Scientist: The target is a bacterial fluoroacetyl-CoA thioesterase: MALMPNIGTQAEATRVVQPKDTAKHLFDHAGEAFPEVLATATMIALMELAAARVLLPLLEPGQLSVGVGVNVKHLAATQVGVEVRAVATYLGAEGKLHRFKVELVDDGGVAGEGEHTRAIIDEARLLAGAAARGKGGR

The starting binder is a nanobody: EVQLVESGGGLVQPGRSLTLSCAASGFTSTPIYVGWYRQAPGKQRELVAAIVGDSTVYADSVKGRFTISRDNAKNSIYLQMNSLRPEDTALYYCAAEESVGGKNERYWGQGTQVTVSS

How does it sit on the target?

Colleague: All structures and outcomes here are computed, with no binding measured. Numbering is sequential along each chain, not by an antibody scheme.

The binder gathers around the target's Leu56 and Pro57, where a helix gives way to a loop. Its CDR1 residues Ile32 and Tyr33, CDR2 residues Ala50 and Val52, and framework Leu47 cover this nonpolar patch, while its Tyr37 and CDR3 Arg106 hydrogen-bond to the loop's backbone. In CDR2, Asp54 forms a salt bridge with target Arg53, and Ser55 hydrogen-bonds to the backbone of Glu12 in a target strand. The framework also meets target Leu3, Asn6, Gly8 and Gln10. This design is the first template, meaning the best so far, on which each step builds.

Scientist: What does V52L/V57L/Y58H do?

Colleague: It ranks worse. Binder Val52 rests against target Arg53, Leu56 and Pro57, while binder Val57 and Tyr58 graze the strand. Longer leucines may fit less neatly, but the variant has no reliable placement from which to read new contacts.

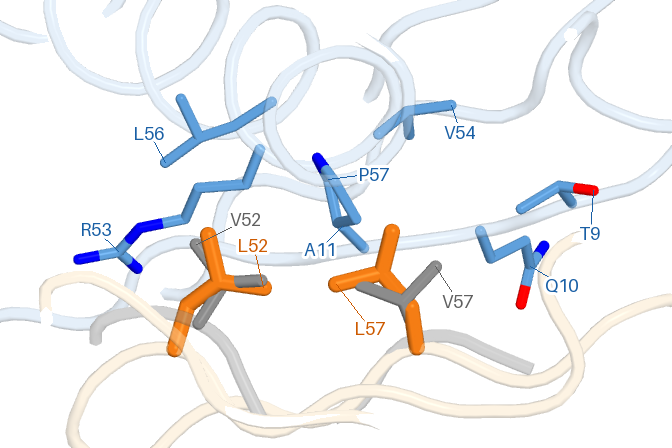
V52L and V57L on the template's pose, with old side chains gray, new ones orange and target residues, including Arg53, Leu56 and Pro57, blue. Here and below, any dashes link polar atoms that lie close in one sampled model; only those that persist from model to model count as bonds in the text.

Scientist: And V52T/D54S/R106S?

Colleague: It is much less likely to bind, by the model, which cannot place it with confidence. Threonine brings a hydroxyl to the nonpolar patch, and the serines remove the charge paired with target Arg53 and the reach to target Leu59. Any of these could contribute.

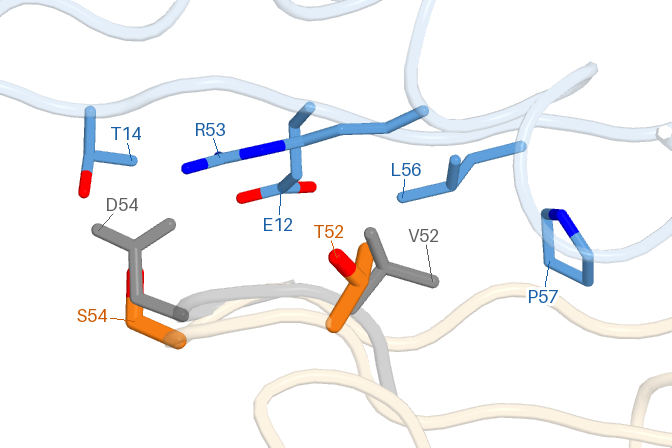
V52T and D54S on the template's pose, near target Arg53, Leu56 and Pro57.

Scientist: How about Y33F/G53P/R106G?

Colleague: Expect a much weaker binder, with no settled pose. Phenylalanine keeps the ring that lies on target Leu56 and Pro57 but lacks the hydroxyl. Proline restricts the CDR2 backbone, and glycine deletes the side chain that bonds to target Leu59.

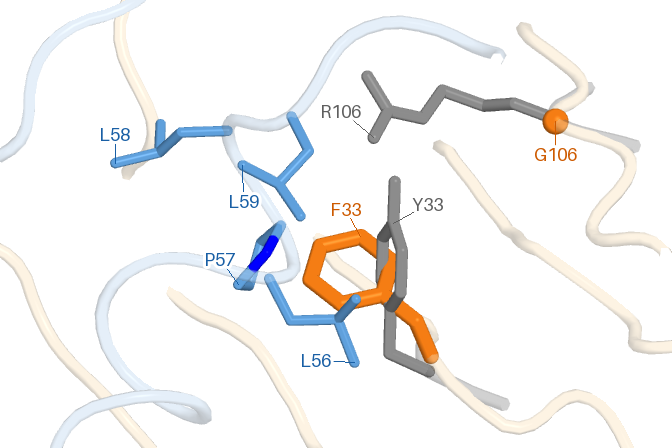
Y33F and R106G on the template's pose, beside target Leu56 through Leu59.

Scientist: What comes of V52Y/G53Y/S55K?

Colleague: This step is predicted to diminish binding sharply. The new geometry is uncertain, but two large rings may crowd CDR2, and lysine puts a positive charge where binder Ser55 touches the positive target Arg53.

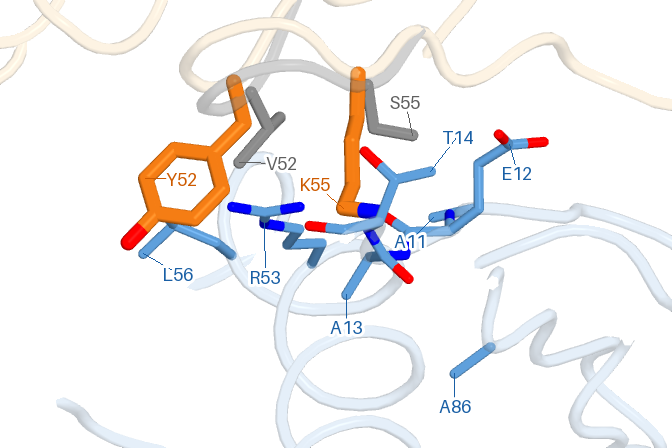
V52Y and S55K on the template's pose, near target Glu12, Arg53 and Leu56.

Scientist: And A50F/S55H/Y58H?

Colleague: It ranks far worse and finds no convincing position. The binder's Ala50 and Ser55 are small residues lying against target Pro57 and Glu12 respectively, so rings may be too bulky there.

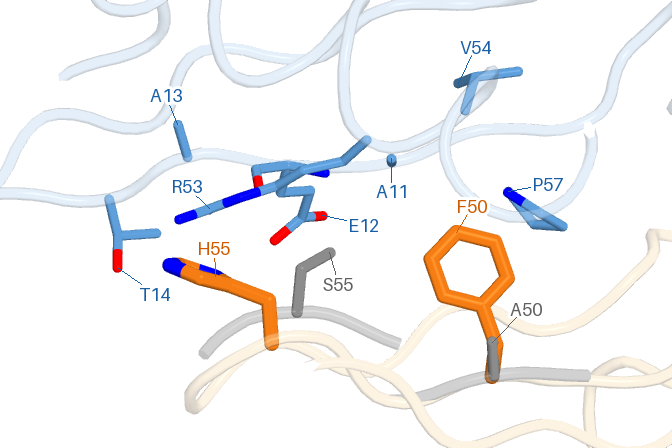
S55H and A50F with target Glu12, Arg53 and Pro57.

Scientist: What about Y33V/V52W/D54Y?

Colleague: The modelled interface deteriorates badly, leaving no dependable contacts. Over target Leu56 and Pro57, one binder side chain shrinks and another grows greatly, while target Arg53 loses its acidic partner. Nonpolar character alone seems insufficient.

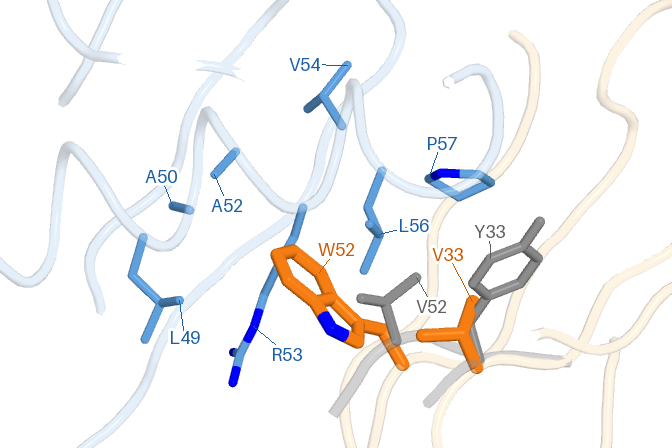
V52W and Y33V on the template's pose, near target Arg53, Leu56 and Pro57.

Scientist: How does Y33W/A50T/Y58H fare?

Colleague: By the model, it is less likely to bind. Binder Tyr33 and Ala50 both touch target Pro57, and enlarging them may crowd it, though the pose is too uncertain to confirm that.

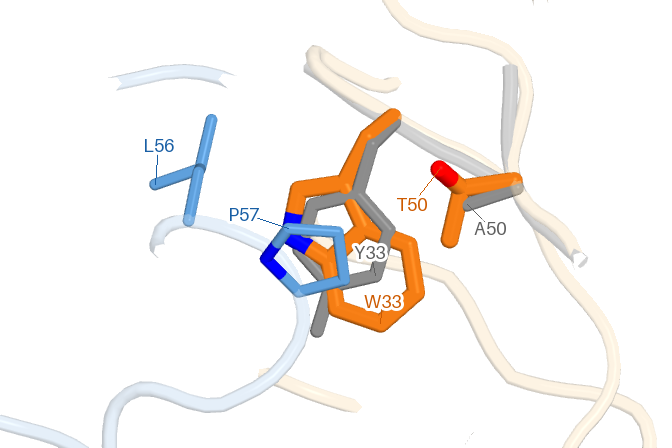
Y33W and A50T on the template's pose, beside target Leu56 and Pro57.

Scientist: And V34T/V52I/D54R?

Colleague: It is expected to be a weaker binder, and its placement is unresolved. Binder Val34 has no lasting target contact, and isoleucine adds little bulk at the patch. Reversing the charge facing target Arg53 is a plausible cause, but it is not isolated.

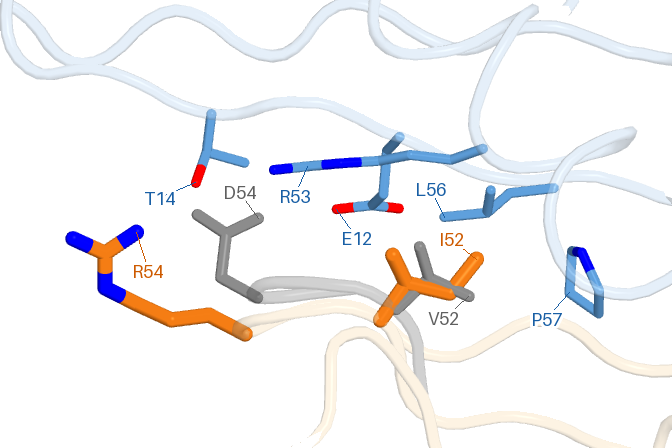
V52I and D54R on the template's pose, near target Arg53, Leu56 and Pro57.

Scientist: What happens with D54N/S55K/Y58S?

Colleague: Predicted binding diminishes greatly. The acid paired with target Arg53 becomes neutral, a lysine arrives next door, and the ring near target Gln10 disappears. Charge repulsion is possible, although no trustworthy pose shows it.

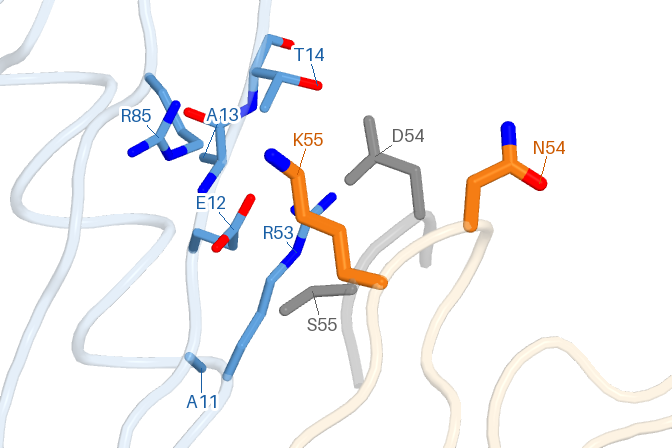
S55K and D54N on the template's pose, near target Glu12, Thr14 and Arg53.

Scientist: And T56I/V57M/A59Q?

Colleague: That ranks worse, with no clear placement. These CDR2 residues only brush the target, mainly around Thr9 to Ala11, so their contacts do not explain the loss.

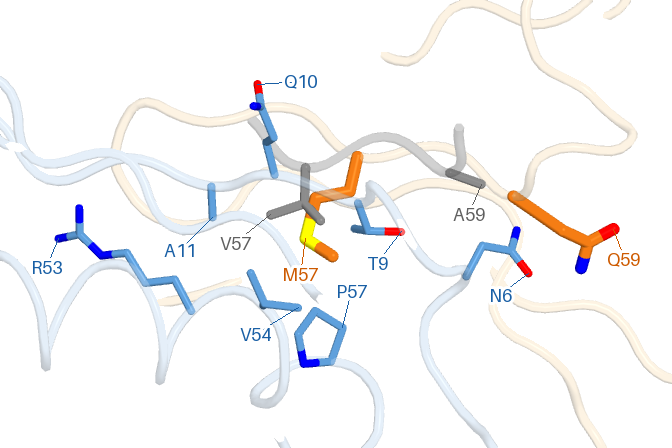
V57M and A59Q with target Asn6, Thr9, Gln10 and Ala11.

Scientist: What does D54E/V57K/Y58G give?

Colleague: A much weaker binder is expected. Glutamate keeps the negative charge, but lysine adds a positive one near target Arg53, and glycine may loosen the backbone beside the target strand. Without a firm pose, both are inferences.

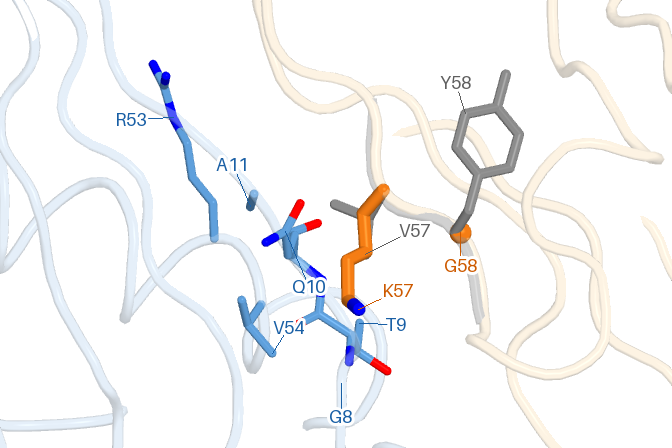
V57K and Y58G on the template's pose, near target Thr9, Gln10 and Arg53.

Scientist: How about Y33F/G53Y/S55N?

Colleague: The model finds it far less likely to bind and leaves its orientation open. The ring on target Pro57 loses its hydroxyl, while two small CDR2 residues near target Arg53 grow, perhaps beyond the room available.

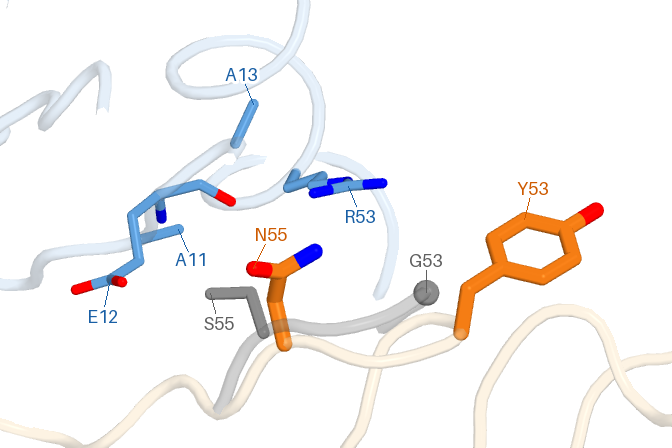
S55N and G53Y on the template's pose, near target Glu12 and Arg53.

Scientist: And I32V/D54Y/S55T?

Colleague: It ranks far worse, and its contacts cannot be assigned. Valine shortens the side chain touching target Leu56, tyrosine cannot form the salt bridge with target Arg53, and threonine adds a branch beside target Glu12. Their effects cannot be separated.

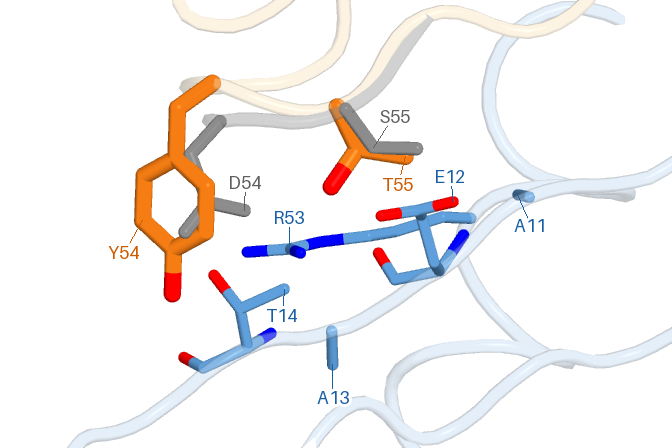
D54Y and S55T on the template's pose, near target Glu12, Thr14 and Arg53.

Scientist: What about Y33R/V52K/S55T?

Colleague: The modelled interface deteriorates severely, with no credible arrangement. Two side chains covering target Leu56 and Pro57 become flexible and positive, which probably suits neither that patch nor nearby target Arg53.

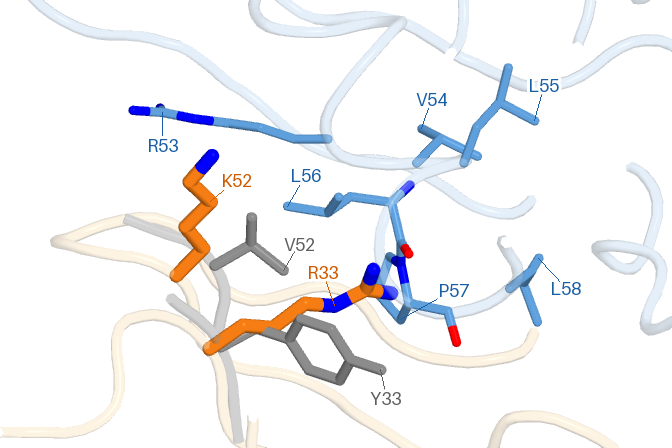
V52K and Y33R on the template's pose, beside target Arg53, Leu56 and Pro57.

Scientist: And D54E/S55D/Y58F?

Colleague: This is predicted to boost binding greatly, and it becomes the template. Binder Glu54 has no lasting contact, and the salt bridge to target Arg53 passes to binder Asp55. That aspartate lies along target Glu12 to Thr14 and hydrogen-bonds to both the side chain and backbone of Thr14, despite the like charge of Glu12 nearby.

Binder Thr56 and Phe58 now make backbone-to-backbone hydrogen bonds with target Glu12 and Gln10, as paired strands do. Binder Val57 settles against target Arg53, while binder Ala50 and Val52 lose their packing with target Pro57. The relocated acid and strand pairing plausibly outweigh those losses, though no single mutation can take the credit.

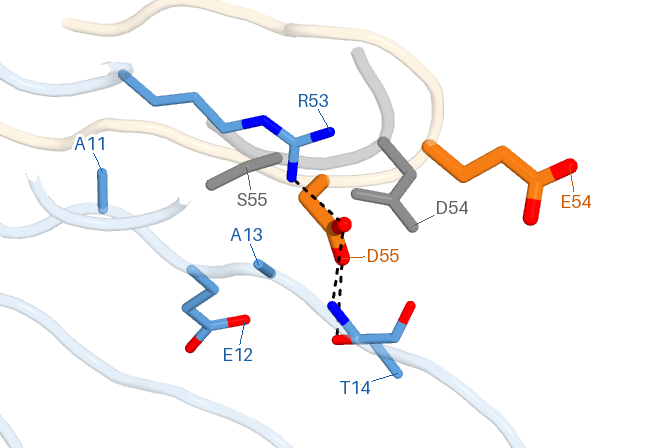
S55D and D54E with target Glu12, Ala13, Thr14 and Arg53.

Scientist: On that template, what does I32R/V57L/F58L do?

Colleague: It ranks far worse, so the template stays. Binder Arg32 still touches target Leu56, and binder Leu58 keeps the backbone bond to target Gln10. Binder Leu57 stays on target Ala11 but trades target Arg53 for Thr9 and Val54. Elsewhere, binder Tyr33 and Tyr37 lose hydrogen bonds to the backbone of target Pro57, and Tyr37 also stops resting against it. That suggests a loosened hold on the target loop.

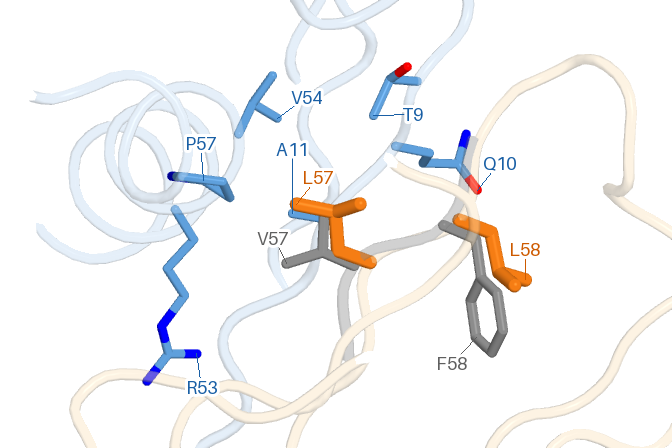
V57L and F58L with target Thr9, Gln10, Ala11, Arg53 and Val54.

Scientist: How does E54D/D55G/F58Y fare?

Colleague: It is expected to be a weaker binder and is not carried forward. Binder Asp54 regains the salt bridge with target Arg53, and binder Tyr58 keeps the backbone bond to target Gln10. But binder Gly55 loses the bonds to target Thr14, and binder Val52 slips off target Leu56. A salt bridge alone apparently cannot replace everything Asp55 does.

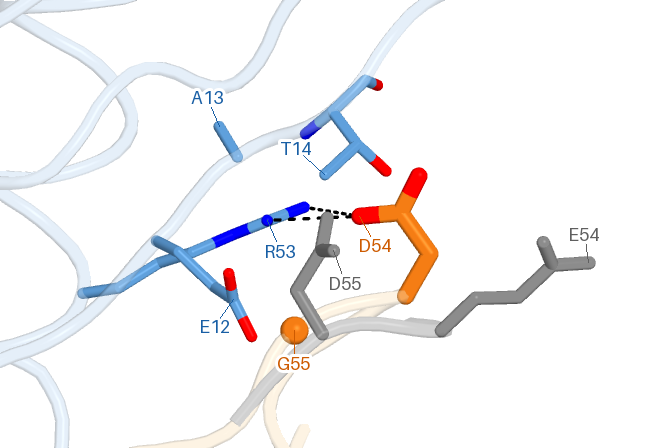
D55G and E54D with target Glu12, Ala13, Thr14 and Arg53.

Scientist: And G53D/F58Y/S99R?

Colleague: The modelled interface improves, making this the template. Binder positions 53 and 99 previously had no lasting contact. Now Asp53 in CDR2 grazes target Arg53, and Arg99 in CDR3 grazes Glu123 in a target helix. Binder Tyr58 keeps its backbone bond to target Gln10, while binder Tyr33 loses its hydrogen bond to target Pro57. The opposite charges may help, but such light contacts do not fully explain the gain.

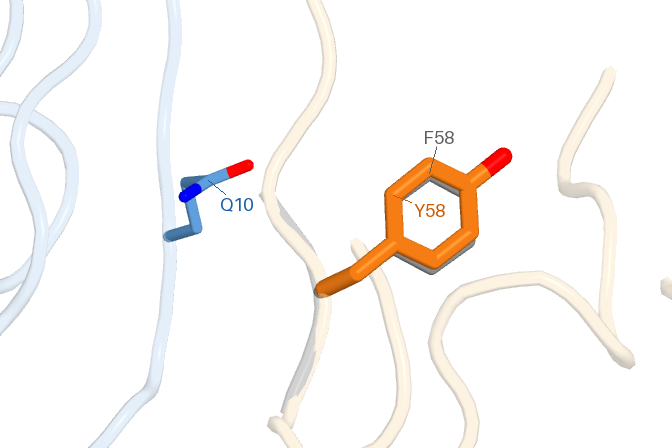
F58Y beside target Gln10.

Scientist: Which design is best overall?

Colleague: The one carrying G53D/D54E/S55D/S99R, with binder position 58 back to tyrosine. It ranks far better than the start, and its predicted interface is confident. Its sequence is: EVQLVESGGGLVQPGRSLTLSCAASGFTSTPIYVGWYRQAPGKQRELVAAIVDEDTVYADSVKGRFTISRDNAKNSIYLQMNSLRPEDTALYYCAAEERVGGKNERYWGQGTQVTVSS

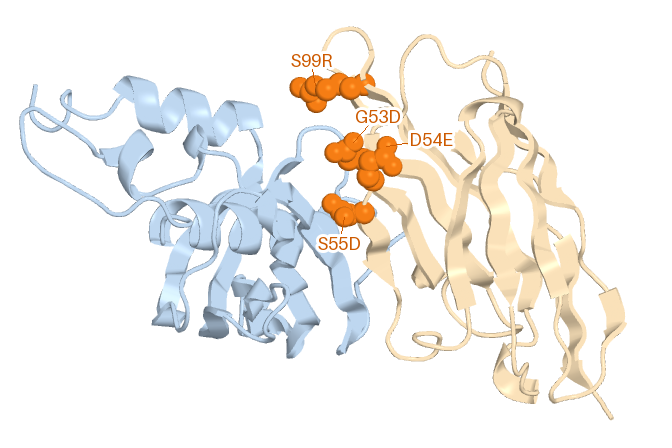
The whole final complex, with the target pale blue, the binder pale orange and the side chains from G53D/D54E/S55D/S99R as orange spheres.

Scientist: So what does this target want from a binder?

Colleague: The predictions favor an aspartate at binder position 55, reaching both target Arg53 and Thr14, with the backbone of binder positions 56 and 58 paired to the target strand. Either phenylalanine or tyrosine serves at 58. They also favor binder Ile32, Tyr33 and Leu47 over target Leu56 and Pro57, compact valines at binder positions 52 and 57, and binder Tyr37 and Arg106 bonding to the target loop's backbone. An acid at binder position 53 and an arginine at 99 may add useful charge pairing.

The predictions disfavor positive charges in CDR2 near target Arg53, leaving that arginine without an acidic partner, and large rings at binder positions 50 and 52 to 55. Because the mutations come in groups, these preferences are inferred from combinations.